Nanobody replacements against ribosomal protein L22

The target is eukaryotic 60S ribosomal protein L22: MVSTATKTRPAAKAGKGKTQKSTQKYIINASQPTNDKIFDPAAFATFLQSRIKVDGRTGNLGDNITVTDLKDGKIEVVSHQEFSGRYLKYLTKKFLKKQQLRDWLRVVSTSKGVYELRFYNVVGEGDEEDDE

The starting binder is a nanobody: QVQLQESGGGLVQPGGSLRLSCAASGSNILIPVMGWYRQAPGKQREQVATISRPGSTDYADSVKGRFTISRDNAKNTVYLQMNSLKPEDTAVYYCNAFILTRGIRKGDSWGQGTQVTVSS

Predicted starting complex, target first:
Amino acid sequence: MVSTATKTRPAAKAGKGKTQKSTQKYIINASQPTNDKIFDPAAFATFLQSRIKVDGRTGNLGDNITVTDLKDGKIEVVSHQEFSGRYLKYLTKKFLKKQQLRDWLRVVSTSKGVYELRFYNVVGEGDEEDDE
Amino acid sequence: QVQLQESGGGLVQPGGSLRLSCAASGSNILIPVMGWYRQAPGKQREQVATISRPGSTDYADSVKGRFTISRDNAKNTVYLQMNSLKPEDTAVYYCNAFILTRGIRKGDSWGQGTQVTVSS
């Protein structure tokens, strides 16, 4: 039996009197378009590193937000500050537009904090599902 | 149906340069990989250079440092800048594109070829 069922997320509460610095982890799975050689995960990671705003400024990630190309077409974003999945989805769509892939790929939330880049279907994939 | 239109071949002296172009036309296509292949008389067609949509390149050893492949994704056009040409570069050069259509793979499409002749 499980003596402790601890989640990977740290419990908040330090000696500063409030919940602080909860860690949020996001995965963008671009494995299919990467394997199809239309998407460059390294270029996407670089784009995120340059475009994520911290304190209203781009290029200001420091130790608070880490963007990692995980290999095999997945990109991980780990944040120790407030960073929404909605913001990540927005930046992902912006990158797709710059790469002229917006007509071909949609960003689908597959579970909390996990997004997948999927091709639009010619016939049946008109459904878009956003992460709330 | 995808159509590939090559241009830029011709006769050039050794040490000279040529720039090949190939434009892919068609509606609702995405082209993950474009490239150039060549075939000299009596030989099999061989890869010269390929370039993926993000820009990753691969070159035959015999052309590294002399040829440069590039592409313009907005125009679905691939280019091959050929410098320091040698007689052994003489061949018919073929444009190749691997095509996707809305999640359906179409496979390779080929141009009709353009002759490159390097001769005194």

Residues are numbered sequentially along each chain, without an antibody numbering scheme. The site consists mostly of target loops, covering Asp36 to Asp40, Gln99 to Trp104 and the area around Phe119. At the start, the nanobody's CDR1 and CDR2 gather around target Lys37 and Ile38, while CDR3 reaches target Asp103 and Phe119. All structures and outcomes here are computed, and none has been measured. Each mutant is compared with the parent sequence, meaning the best design so far.

1. What does Gly103Ser + Ile104Leu do in CDR3? This mutant is predicted to bind more tightly and becomes the parent sequence. Neither old residue has a steady contact, nor does Ser103, but Leu104 rests against target Phe119. Leucine's different branching may help it reach the ring, though the two replacements are not tested separately.

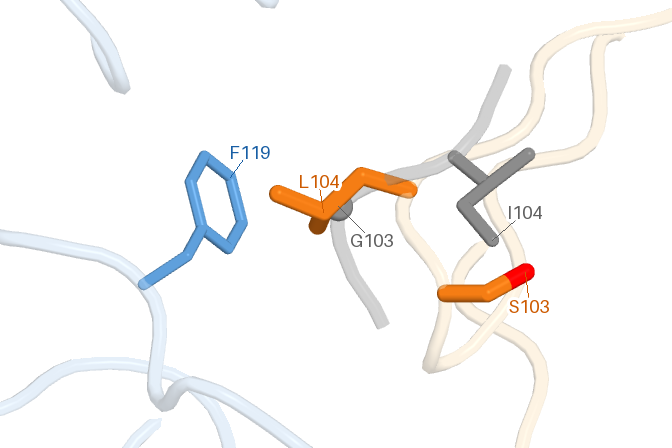
Ile104Leu and Gly103Ser beside target Phe119, with old side chains in gray, new ones in orange and target residues in blue. The close-ups each come from a single predicted structure, whose polar contacts are dashed; a bond that most other predictions lack is treated as absent in the text.

2. How does Leu30Phe + Pro32Gly + Pro54Tyr, spanning CDR1 and CDR2, compare? It is predicted to bind much more weakly, and no reliable binding arrangement emerges. In the parent sequence all three positions touch target Ile38, so adding two bulky rings and a flexible glycine may disrupt one shared patch.

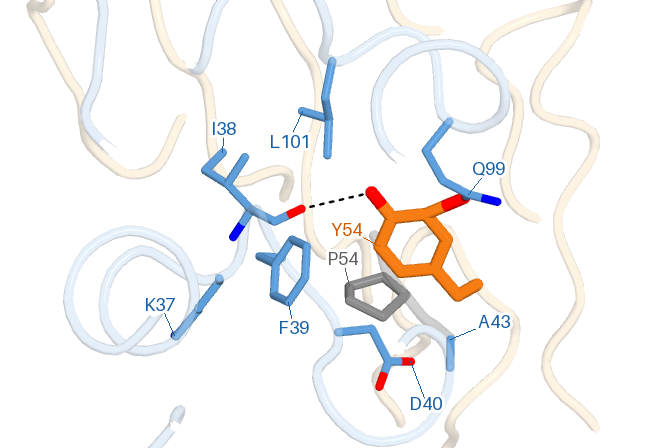
Pro54Tyr with target Lys37 to Asp40, Gln99 and Leu101.

3. What follows from Arg53Lys + Arg102Lys, in CDR2 and CDR3? The mutant is predicted to bind more weakly. Lys53 still lies against target Ile38 and Leu101 but lacks arginine's hydrogen bond to the target Gln99 backbone. Lys102 keeps the bond to the target Asp103 backbone, with less packing there. Both charges are preserved, so shape and hydrogen bonding probably matter.

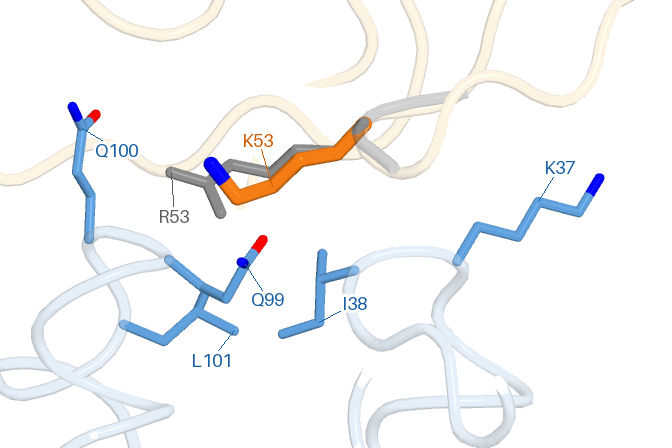
Arg53Lys with target Ile38, Gln99 and Leu101.

4. How does Ser52Thr + Leu100Met + Arg102Lys fare? It is predicted to bind more tightly and is the new parent sequence. In CDR2, Thr52 presses on target Lys37, which serine only grazes. In CDR3, the longer Met100 keeps target Phe119 and adds target Asp36. These gains plausibly outweigh Lys102's reduced packing on target Asp103.

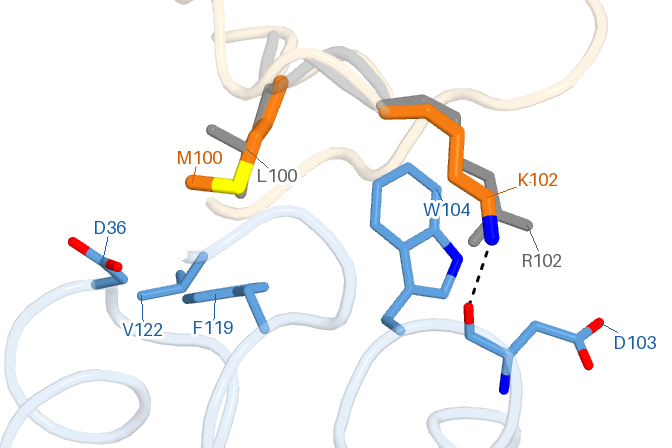
Arg102Lys and Leu100Met with target Asp36, Asp103, Trp104 and Phe119.

5. What is the effect of Lys102Arg + Lys106Arg in CDR3? The mutant is predicted to bind about as tightly as the parent sequence, which is retained. Either basic residue at 106 forms a salt bridge with target Asp36. Arg102 regains packing on target Asp103, while Met100 loses target Asp36, perhaps an even trade.

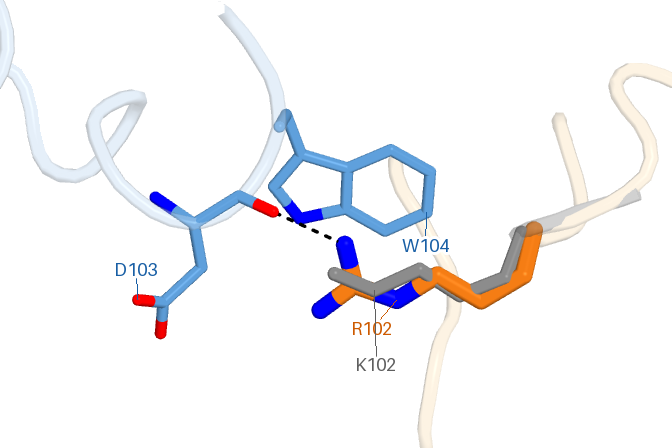
Lys102Arg with target Asp103 and Trp104.

6. What happens with Arg53Glu + Ser103Asp? This mutant is predicted to bind much more weakly. Glu53 keeps a backbone hydrogen bond with target Lys37 and contact with Ile38, but loses target Leu101 and the Gln99 bond. A carboxylate cannot donate a hydrogen bond to a backbone carbonyl, which may explain that loss. The binder's Asp103 only brushes target Asn121.

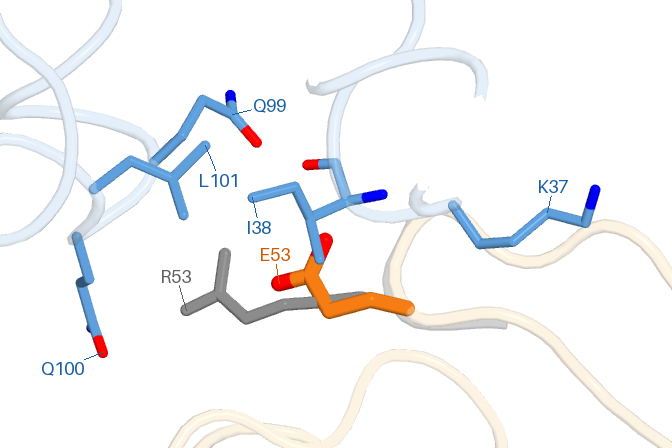
Arg53Glu with target Lys37, Ile38, Gln99 and Leu101.

7. How does CDR2 respond to Arg53Lys + Pro54Tyr? The mutant is predicted to bind much more weakly. Tyr54 gains target Ala43, Gln99 and a hydrogen bond to the Ile38 backbone, yet positions 52, 53 and 54 all lose target Lys37. Lys53 bonds to the target Gln99 backbone but leaves Ile38 and Leu101. The large ring may push the loop out of its seat.

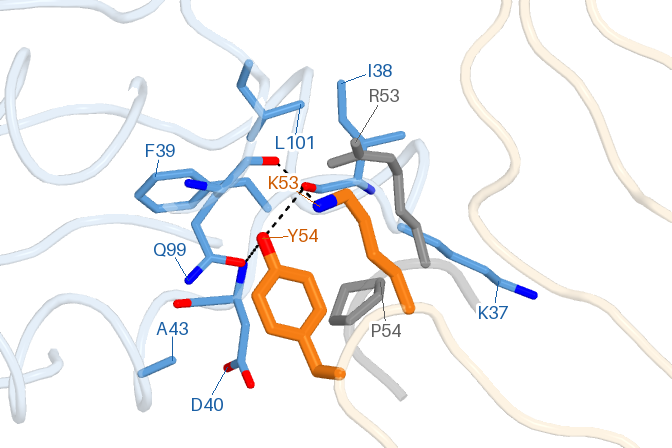
Pro54Tyr and Arg53Lys with target Lys37 to Asp40, Ala43, Gln99 and Leu101.

8. What about Thr101Ile + Ser103His in CDR3? This pair is predicted to bind more weakly. Binder position 101 only skims target Trp104 before and after, and 103 still has no steady partner. However, Met100 loses target Asp36 and Lys102 loses its bond to the target Asp103 backbone, suggesting an indirect change in loop shape.

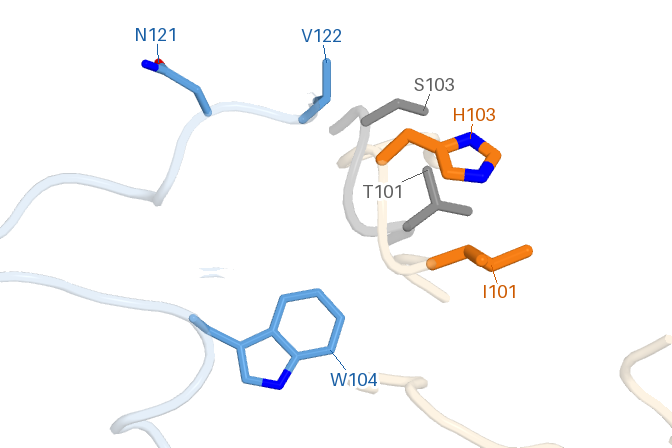
Ser103His and Thr101Ile with target Trp104, Asn121 and Val122.

9. Where does Leu30Phe + Lys102Arg stand? It is predicted to bind much more weakly, which the essentially unchanged contacts do not explain. Phe30 meets target Ile38, Leu101 and Trp104 just as leucine does. Since Arg102 is tolerated in mutant 5, a poor fit of the rigid ring is the likelier cause.

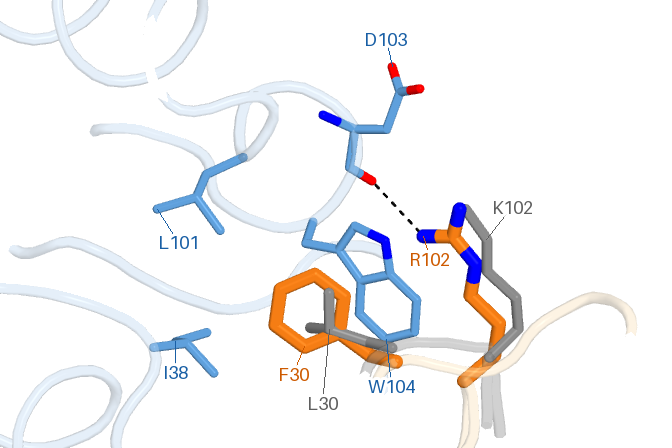
Lys102Arg and Leu30Phe with target Ile38, Leu101, Asp103 and Trp104, the old binder overlaid on the new pose.

10. What does Pro32Glu + Lys102Thr do? The mutant is predicted to bind much more weakly. Glu32 gives up proline's contact with target Lys37 and sits close to target Asp36, where like charges probably repel. Met100 also loses target Asp36. The short Thr102 drops the bond to target Asp103, although its backbone bonds to target Asn121.

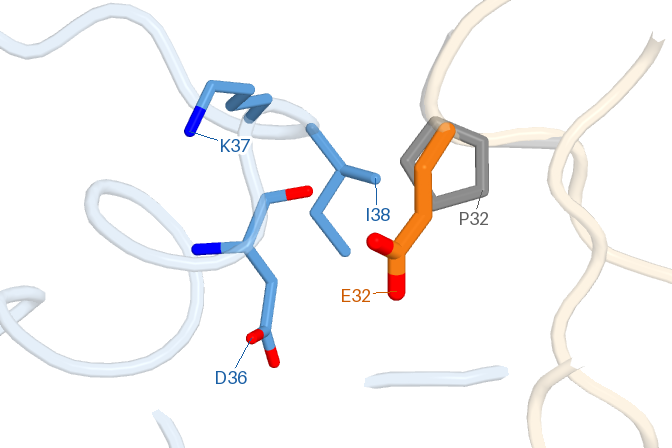
Pro32Glu with target Asp36, Lys37 and Ile38.

11. How does Pro32His + Arg53Ile + Leu104His, with a replacement in each CDR, compare? It is predicted to bind much more weakly, with no dependable pose. The old residues cover target Lys37, Ile38, Gln99, Leu101 and Phe119. Isoleucine has no side-chain donor for the Gln99 bond and histidine is more polar than proline or leucine, but the causes cannot be separated.

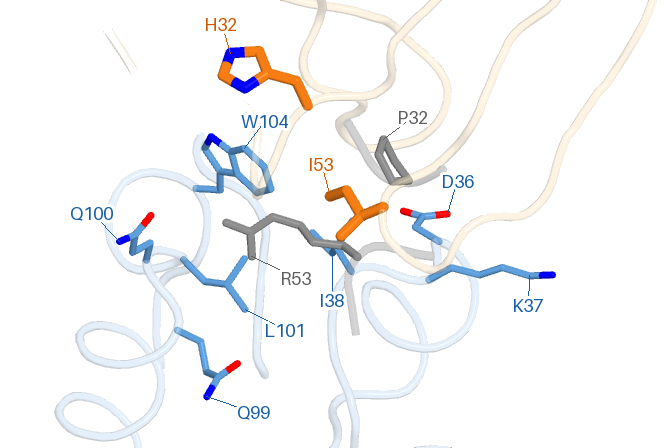
Arg53Ile and Pro32His with target Lys37, Ile38, Gln99 and Leu101.

12. What comes of Leu30Ser + Arg53His? This mutant is predicted to bind much more weakly, and its placement is uncertain. Both old residues cover target Ile38 and Leu101. A small polar serine and a shorter histidine would likely leave that hydrophobic surface exposed.

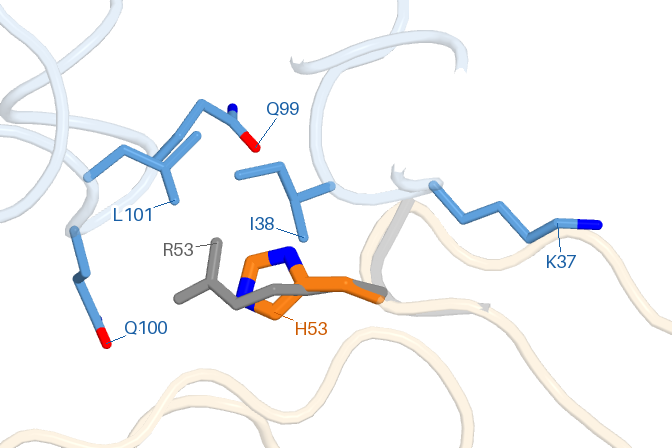
Arg53His with target Ile38, Gln99 and Leu101, overlaid on the earlier design's pose.

13. How does CDR1 respond to Leu30Pro + Pro32Asp? The mutant is predicted to bind much more weakly and finds no convincing position on the target. Proline may bend the loop and fall short of leucine's reach to target Leu101 and Trp104. Aspartate could meet repulsion from target Asp36, as proposed for Glu32.

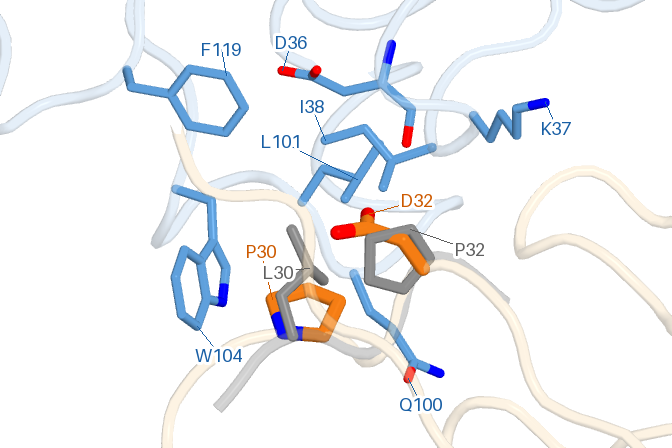
Leu30Pro and Pro32Asp with target Asp36, Ile38, Leu101 and Trp104, overlaid on the earlier design's pose.

14. What is the result of Leu30Met + Pro54Ser? It is predicted to bind much more weakly. Met30 keeps all of leucine's partners, whereas Ser54 retains only target Asp40 and loses Lys37, Ile38 and Phe39. This points toward the missing proline ring, without clearing methionine.

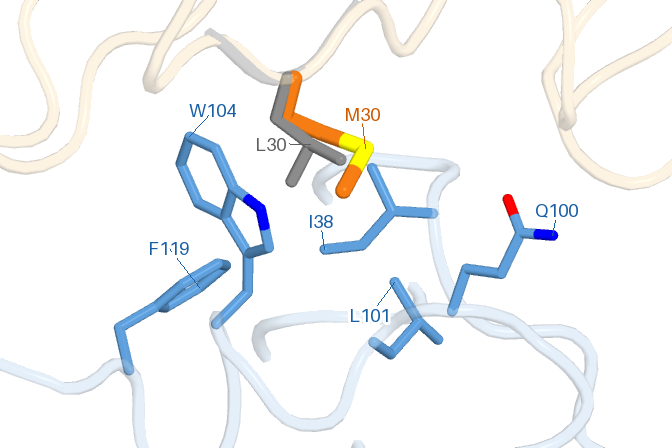
Leu30Met with target Ile38, Leu101 and Trp104.

15. How does Pro32Phe + Lys102Ile fare? The mutant is predicted to bind much more weakly, and the model yields no trustworthy complex. Phenylalanine may crowd the place where proline meets target Lys37 and Ile38. Isoleucine lacks the amino group with which lysine can bond to the target Asp103 backbone.

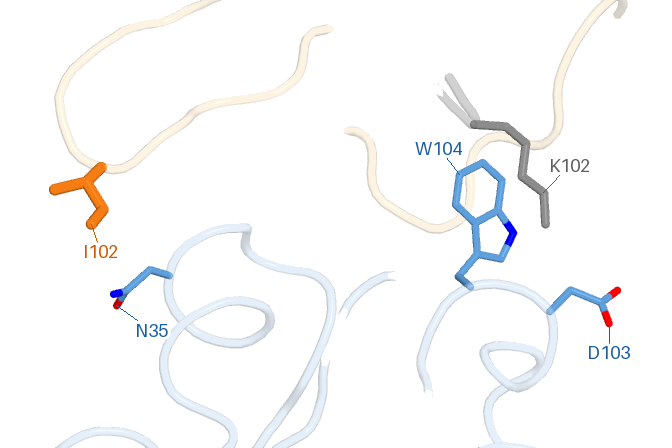
Lys102Ile with target Asn35, Asp103 and Trp104, overlaid on the earlier design's pose.

16. What happens with Leu30Glu + Leu104Phe? This pair is predicted to bind much more weakly, with its docking unresolved. Glu30 would bring charge against target Ile38, Leu101 and Trp104, a likely penalty. Whether Phe104 could take over leucine's contact with target Phe119 remains unknown.

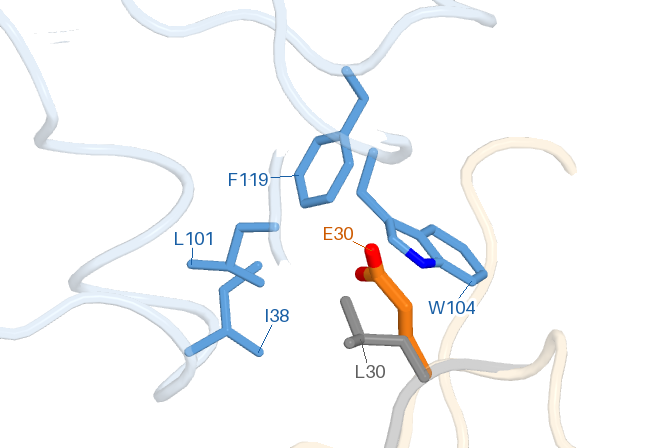
Leu30Glu with target Ile38, Leu101 and Trp104, overlaid on the earlier design's pose.

17. What is the effect of Arg53Tyr + Lys102Arg? The mutant is predicted to bind more tightly and becomes the parent sequence. Tyr53 loses the backbone bond with target Lys37 but still covers target Ile38 and Leu101 and bonds to the Gln99 backbone. A ring tipped with a hydroxyl seems to suit both jobs. Arg102 adds packing on target Asp103 and Val122, so either replacement may contribute.

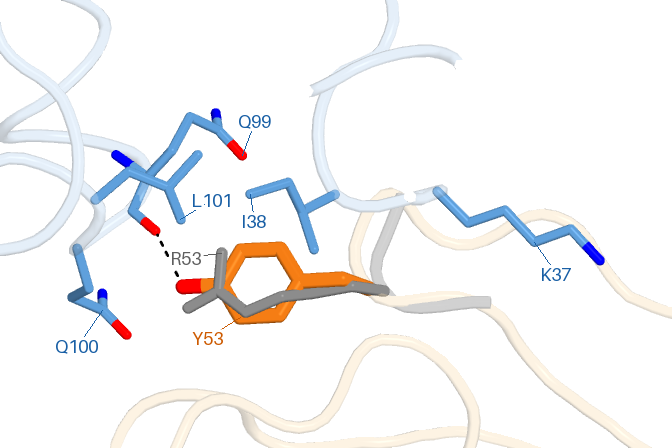
Arg53Tyr with target Lys37, Ile38, Gln99 and Leu101.

18. How does Tyr53Phe + Pro54Arg compare? It is predicted to bind much more weakly. Phe53 keeps its hydrophobic contacts but, lacking the hydroxyl, loses the bond to target Gln99. Arg54 still touches target Ile38, Phe39 and Asp40, but both it and Thr52 lose target Lys37. Both losses probably count.

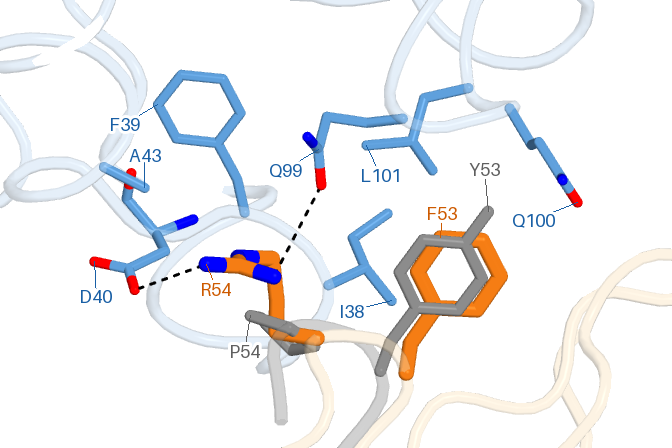
Pro54Arg and Tyr53Phe with target Ile38 to Asp40, Gln99 and Leu101.

Mutant 17 is the best design overall and is predicted to bind much more tightly than the start, with a confidently modelled interface. It carries Ser52Thr + Arg53Tyr + Leu100Met + Gly103Ser + Ile104Leu, with position 102 back to arginine.

Its sequence is: QVQLQESGGGLVQPGGSLRLSCAASGSNILIPVMGWYRQAPGKQREQVATITYPGSTDYADSVKGRFTISRDNAKNTVYLQMNSLKPEDTAVYYCNAFIMTRSLRKGDSWGQGTQVTVSS

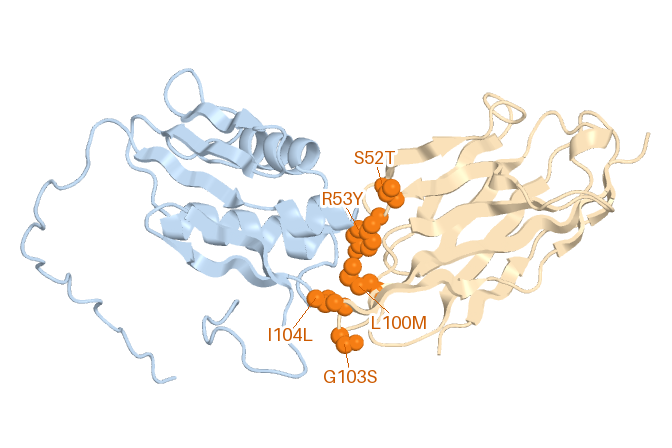
The final complex, with the target in pale blue, the binder in pale orange and side chains that differ from the start as orange spheres.

The predictions favor a close, largely hydrophobic fit around target Lys37 and Ile38. The binder supplies it with leucine at 30, compact prolines at 32 and 54, and Val33 and Thr52 alongside. Position 53 suits a side chain that both covers target Ile38 and Leu101 and donates a hydrogen bond to the Gln99 backbone, as tyrosine and arginine do. In CDR3, the favored pattern is aliphatic Met100 and Leu104 against target Phe119, a long basic residue at 102 for the target Asp103 backbone, and another at 106 for target Asp36.

The predictions disfavor acidic replacements at the positions tried, loss of the hydrogen bond donors at 53 and 102, and changes to Leu30, Pro32 or Pro54. Every mutant altering one of those last three is predicted to bind much more weakly, although each also carries another replacement.